# Interface edits in a minibinder against a folate-pathway pyrophosphokinase

Target sequence: MRQVAVSIGSNIDREHNVRTAVRALRTRFDGVSCSPIYRSEAVGFDGPHFFNLVAAFMSELSVLELLAGLREIESRQGRARAGNSFHSRPIDIDLLLFGDEVLYGQGLDVPRGEILDHAHVLKPLSVVLPAGRHPISGESYADLWSQVAAKSTALLEEIELSLE

Starting binder sequence: RRAEVLRALRRLRRRYPLFPRVEDIDDDTLVLYVPEHLPARQYRAARRAFRAFVRRFPDLLLVVRTDPPRR

Co-folded model of the target and the binder:
């Protein structure tokens, strides 16, 4: 059993796509806990605001099996990858944590760099796993958020949306 | 191939001397050991280098562990 965390983000049909992704996660994995949803500004330019959250659960899958499962959920929801013109994806699901593993390559990037780089990932992670510790820095996500919150210019608004 | 991977790895280790030990598991897996509690700036730089490295060798998996391994 390993502690898994995934980020979920959408800026297209955001309520529907976030709900659909959470339902798909809950169908596939047991005991999925979700953070609140946060609305965040697009980074570096004017654009549609994102809904972002983090989901956490325990899994016995290998990291590659887990990654394949997450990609399948993302793909089924996005279906627009059929070989036409360029298609946007309605949902982004990224693997943030796989226990204490630190892995790069073969499609893996854990712990995801955005945990330390983006408030819209760190804030919801700190709410759902406040006592969890970053595998490299050793700091809890609650402590990491406290360091960023005082200096962050990112605007995050908690959105009330039922995920049940 | 493997010789090319090892040459590139030696260049990586010279550029980032924080990784004094490498364990060679098989053709597709390398274990890199880093100090515990790396400052965020050093970790971000190391992560960028690791990601660039695996892009050059797409079948490769880098496993990063803290040094020394306890078990």

The target was 2-amino-4-hydroxy-6-hydroxymethyldihydropteridine pyrophosphokinase from Pseudomonadota. Its site comprised a strand and following loop (Val102 to Asp109), a helix bearing Gly113, Leu116 and Asp117, and a loop around Ile136. The 71-residue starting binder paired its third strand with the target strand and laid its second helix across the target's Tyr104, with arginines reaching both aspartates.

All structures and binding effects described here, however plausible, were computed rather than measured. Each mutant was made from and compared with the current lead, the best design up to that point.

## P58A and L61V

Introduced into the binder, P58A and L61V gave a predicted affinity that was severely compromised. Loop position 58 still grazed the target's Gln106, and strand position 61 still rested against it. The contacts did not explain the loss, although a looser loop or shorter side chain may have contributed.

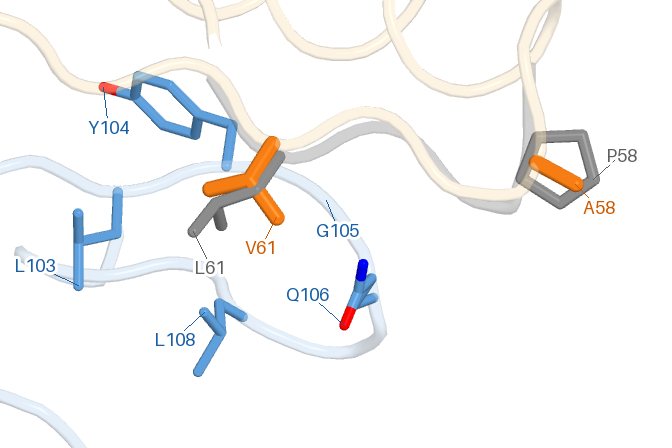
L61V and P58A near target Leu103, Gln106 and Leu108, with old side chains gray, new ones orange and target residues blue. Each close-up shows one of several predicted models, with close polar atoms joined by dashes; the text follows the consensus of the predictions, so the two can differ.

## D28V and H37A

Given D28V and H37A, the model expected essentially unaltered binding, and neither was kept. Loop position 28 remained at the fringe of target Gln106. Ala37, also in a loop, lost the histidine's backbone hydrogen bond to target Ile136, while binder Arg70 gained one to the backbone of target Pro135, perhaps compensating.

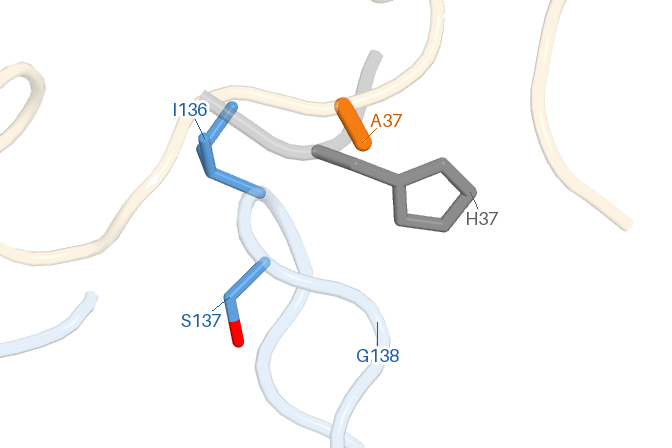
H37A beside target Ile136, Ser137 and Gly138.

## F50M and L60I

The F50M and L60I mutant was predicted to bind better and became the current lead. In the second helix, methionine lay against target Tyr104 as phenylalanine had, while loop position 60 stayed peripheral. Binder Val34 and Leu61 gained contact with target Ile136 and Gly105, respectively, and binder Tyr43 left target Leu116. This suggested a resettling of the interface, attributable to neither edit alone.

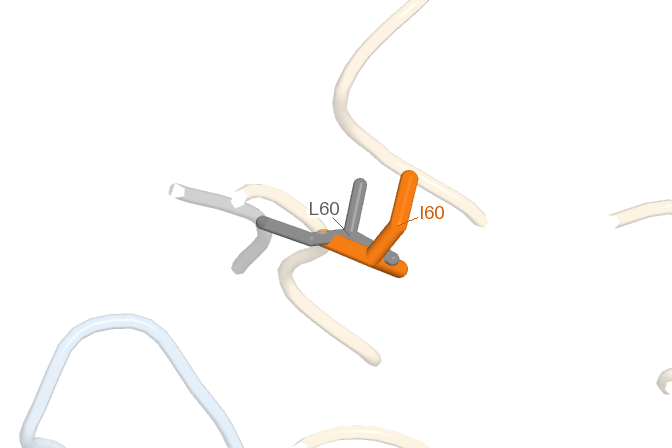
L60I, with no target residue near enough to be drawn.

## V54I and D59E

For modelled binding, V54I and D59E were inconsequential and were set aside. The larger helix residue Ile54 still met target Tyr104 and Gly105. Loop position 59 bonded to target Gln106 through its own backbone, which probably made side-chain length unimportant.

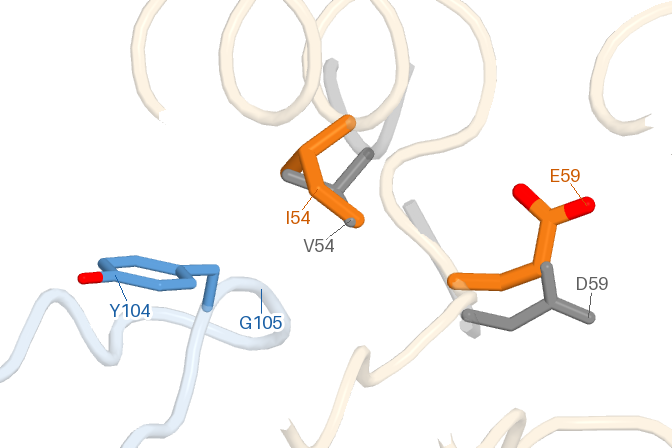
V54I and D59E with target Tyr104 and Gly105.

## H37M and L61R

Together, H37M and L61R lowered the predicted affinity and were rejected. Met37 lay against target Ser137 and Gly138 but lacked the histidine's hydrogen bond to the Ser137 backbone. Arg61 bonded to target Gln106 and reached Leu108, yet gave up Leu103 and Gly105. A long, charged side chain may have replaced leucine's nonpolar packing poorly.

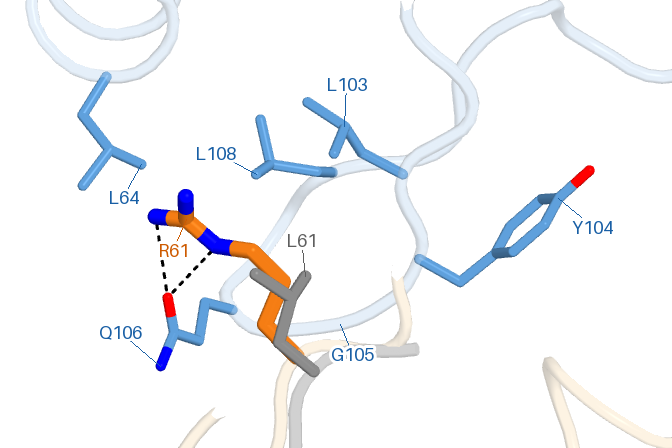
L61R among target Leu103, Gly105, Gln106 and Leu108.

## R51N, P58Q and L62Y

With R51N, P58Q and L62Y, the model expected diminished binding, so the current lead stood. In the helix, the short, neutral Asn51 lost arginine's salt bridge to target Asp109. Gln58 added a backbone hydrogen bond with target Gln106, and Tyr62 kept its strand pairing while leaning on target Tyr104 and Gly105. These gains apparently did not offset the missing charge pair and other losses, including binder Val54's contact with Tyr104.

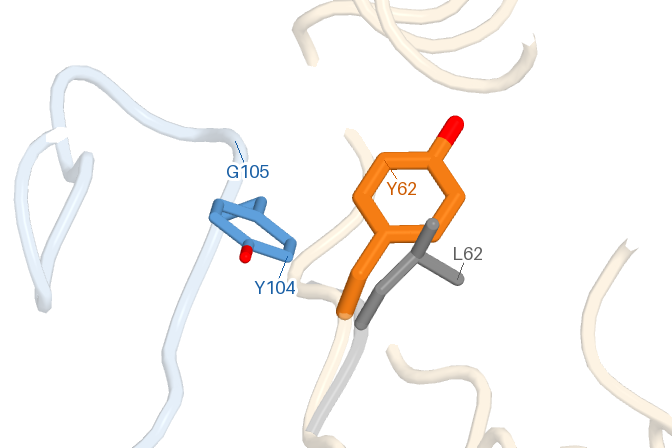
L62Y beside target Tyr104 and Gly105.

## H37L, Y43F and R44Y

The H37L, Y43F and R44Y mutant bound about equally in the prediction and was not retained. Leu37 exchanged a hydrogen bond for packing at target Ser137, and the helix residue Phe43 did likewise at target Tyr104. Its neighbour Tyr44 surrendered the salt bridge to target Asp117 but spread along that helix, bonding to the Gly113 backbone. Added packing may have balanced the lost polar interactions.

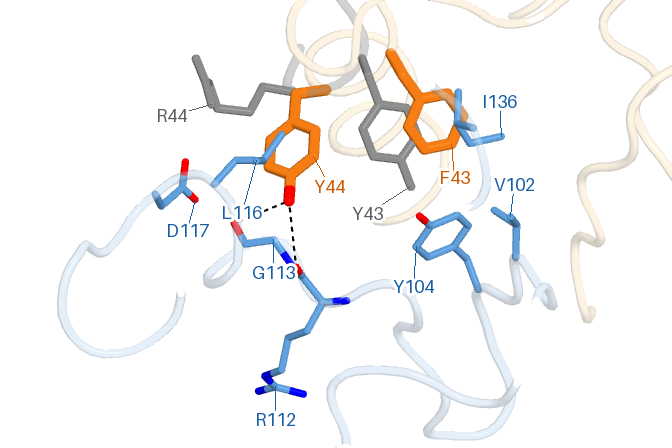
R44Y and Y43F with target Tyr104, Gly113, Leu116, Asp117 and Ile136.

## R44H and R70I

For computed binding, R44H and R70I made little difference and were dropped. His44 replaced the salt bridge to target Asp117 with a hydrogen bond and sat against Gly113 and Leu116. In the binder's terminal loop, Ile70 lost the hydrogen bond to target Pro135. Neither arginine therefore seemed indispensable.

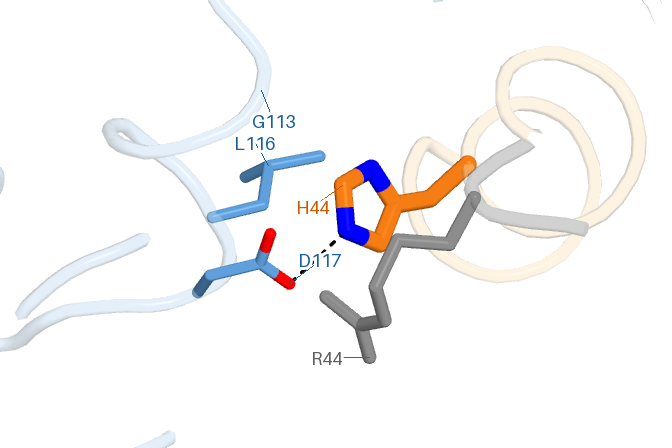
R44H facing target Gly113, Leu116 and Asp117.

## L38V and T66I

Introducing L38V and T66I improved the predicted affinity, and both entered the current lead. Val38 preserved the loop's contact with target Ile136, while Ile66 in the third strand now pressed against that residue, which threonine had only brushed. Better hydrophobic cover of Ile136 was a plausible cause, although binder Val34 withdrew from it and the edits were not separated.

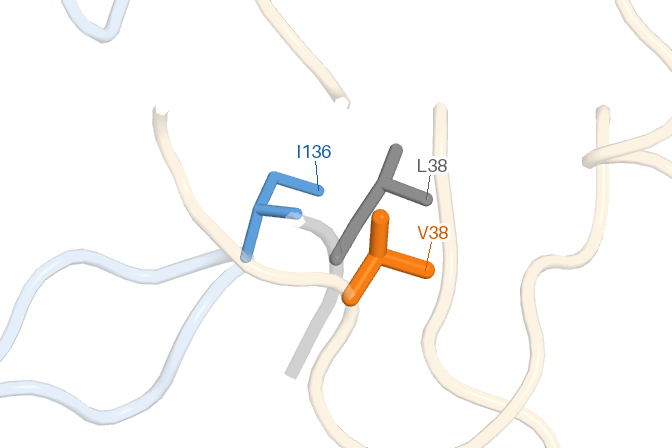
L38V next to target Ile136.

## L62F and V64T

Given L62F and V64T, the model expected greatly diminished binding, and both were discarded. Binder Leu62 and Val64 had formed the backbone hydrogen bonds to target Tyr104 and Val102, with Val64 also touching Val102 and Ile136. The mutant could not be placed reliably, leaving its contacts unknown. A bulky ring, or a hydroxyl in nonpolar surroundings, might have disturbed the pairing.

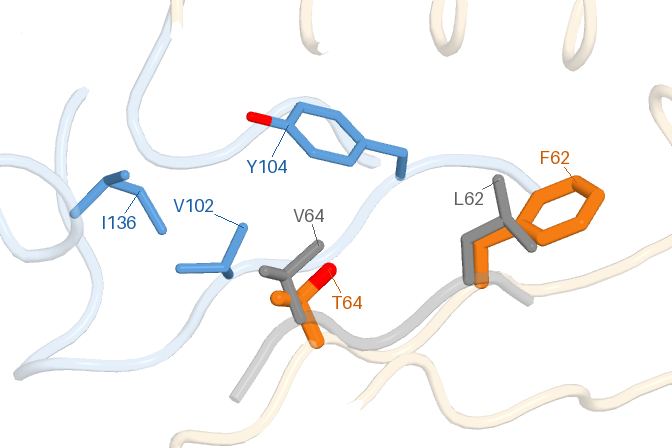
V64T and L62F with target Val102, Tyr104 and Ile136.

## A40I and Q42E

The A40I and Q42E mutant was predicted to bind about as well as the current lead, which remained in place. In the second helix, Ile40 extended alanine's contact with target Leu116 to Ile136 and Ser137, whereas position 42 made no lasting contact in either form. The extra packing brought no evident net benefit.

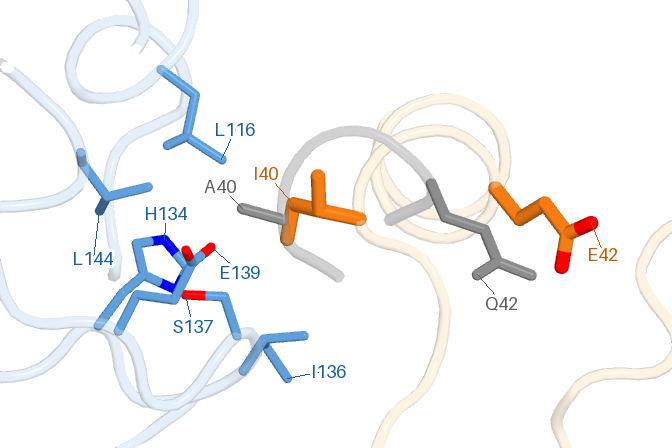
A40I and Q42E with target Leu116, Ile136 and Ser137.

## E36P, Q42I and Y43W

For predicted binding, E36P, Q42I and Y43W were beneficial, and all were carried forward. Trp43 lost tyrosine's hydrogen bond to target Tyr104, but its larger ring reached Val102 as well as Tyr104 and Ile136. Binder His37 and Arg70 also gained hydrogen bonds to the backbone of the target's Ile136 loop. The indole plausibly suited this hydrophobic patch, although Pro36 and Ile42, neither in steady contact, could have helped by shaping the binder.

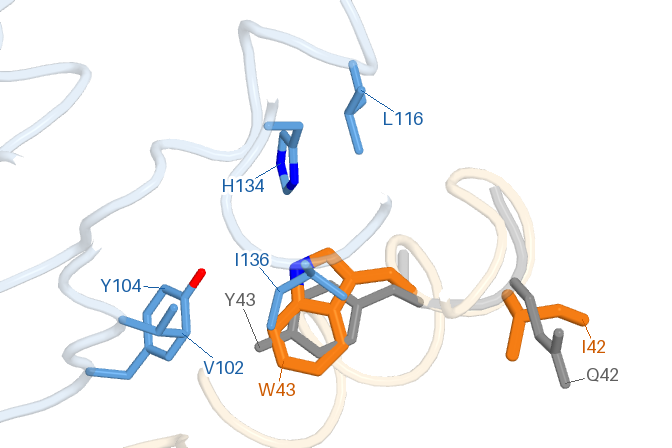
Y43W and Q42I with target Val102, Tyr104 and Ile136.

## W43L, D59L and L61A

Placed in the binder, W43L, D59L and L61A sharply reduced the computed affinity and were rejected. Leu43 touched target Ile136 and Ser137 but no longer reached Val102 or Tyr104. Ala61 retained target Gln106 and lost Gly105, while Leu59 preserved the backbone bond to Gln106. The smaller side chains at 43 and 61 probably left the interface underfilled.

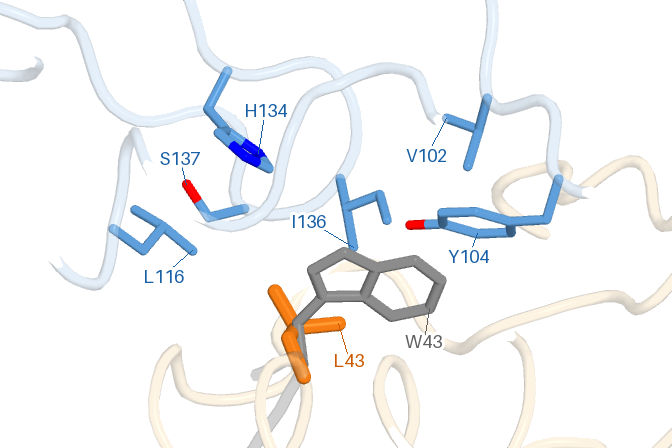
W43L among target Val102, Tyr104, Ile136 and Ser137.

## R44Y, R47Q and I66L

With R44Y, R47Q and I66L, the model expected much the same binding, and none was adopted. Tyr44 held target Asp117 by a hydrogen bond instead of a salt bridge, and Leu66 stayed against target Ile136. The helix residue Gln47 kept target Tyr104 but lost Gly113 and the Asp109 salt bridge. Binder Arg51 gained a possibly compensating bridge to target Glu114, though it also approached the like-charged Arg112.

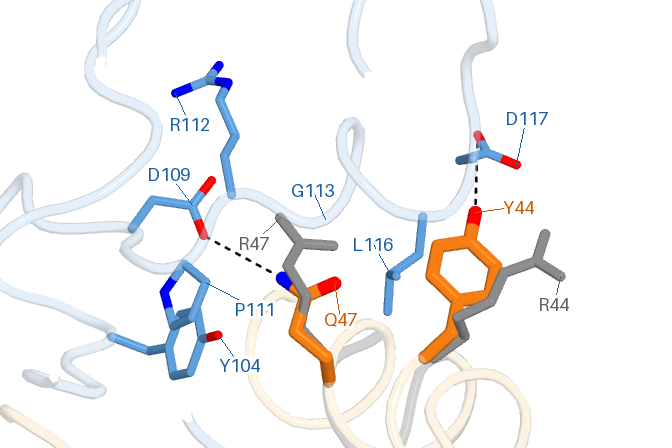
R47Q and R44Y with target Tyr104, Asp109, Gly113 and Asp117.

## D28W, I60L and L62Y

The D28W, I60L and L62Y mutant bound worse in the model and was not kept. Trp28 and the restored Leu60 remained marginal to the interface. Tyr62 again lay against target Tyr104 and Gly105, while binder Trp43 lost target Val102 and binder Arg47 lost Tyr104. The added ring may have crowded the binder's helix, though reversing L60I could also have mattered.

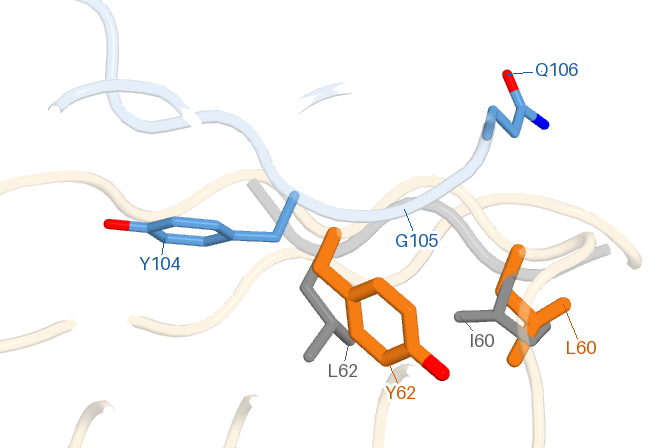
L62Y and I60L near target Tyr104, Gly105 and Gln106.

## L61N, V64Y and I66Q

For predicted binding, L61N, V64Y and I66Q were very harmful and were discarded. Leu61 had packed against target Gly105 and Gln106, Val64 against target Val102, and Ile66 against target Ile136. No dependable arrangement of the mutant complex emerged. Polar amides and a bulky ring presumably suited these aliphatic strand positions poorly.

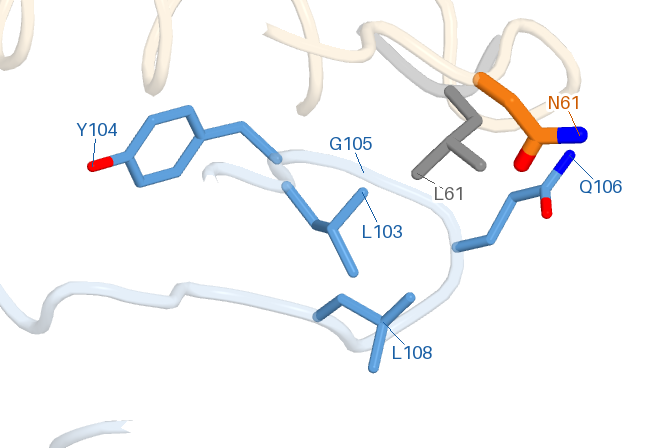
L61N, laid onto the earlier design's pose, with target Leu103, Gly105, Gln106 and Leu108.

## The final design and the target's preferences

The best design carried E36P, L38V, Q42I, Y43W, F50M, L60I and T66I. Its interface was confidently modelled, and it was predicted to bind far better than the starting binder.

Final binder sequence: RRAEVLRALRRLRRRYPLFPRVEDIDDDTLVLYVPPHVPARIWRAARRAMRAFVRRFPDILLVVRIDPPRR

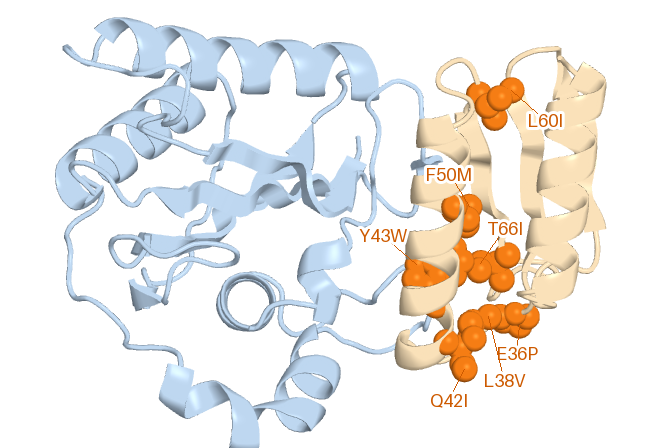
The whole final complex, with the target pale blue, the binder pale orange and side chains that differ from the start as orange spheres.

The predictions favored a binder strand paired with target Val102 and Tyr104 and bearing aliphatic side chains: Leu61, Leu62, Val64, and isoleucine or leucine at 66. On the binder's helix, they favored a large aromatic at 43 spanning target Val102, Tyr104 and Ile136, nonpolar residues at 50 and 54 against Tyr104, and Arg51 opposite target Asp109. Binder positions 37, 44 and 70 accepted varied chemistry.

Because edits always came in groups, these assignments remained inferences. Within that limit, the predictions argued against replacing Leu61 with smaller or polar residues, placing aromatics at 62, making 64 polar or bulky, shrinking 43 to leucine, and removing the charge at 51.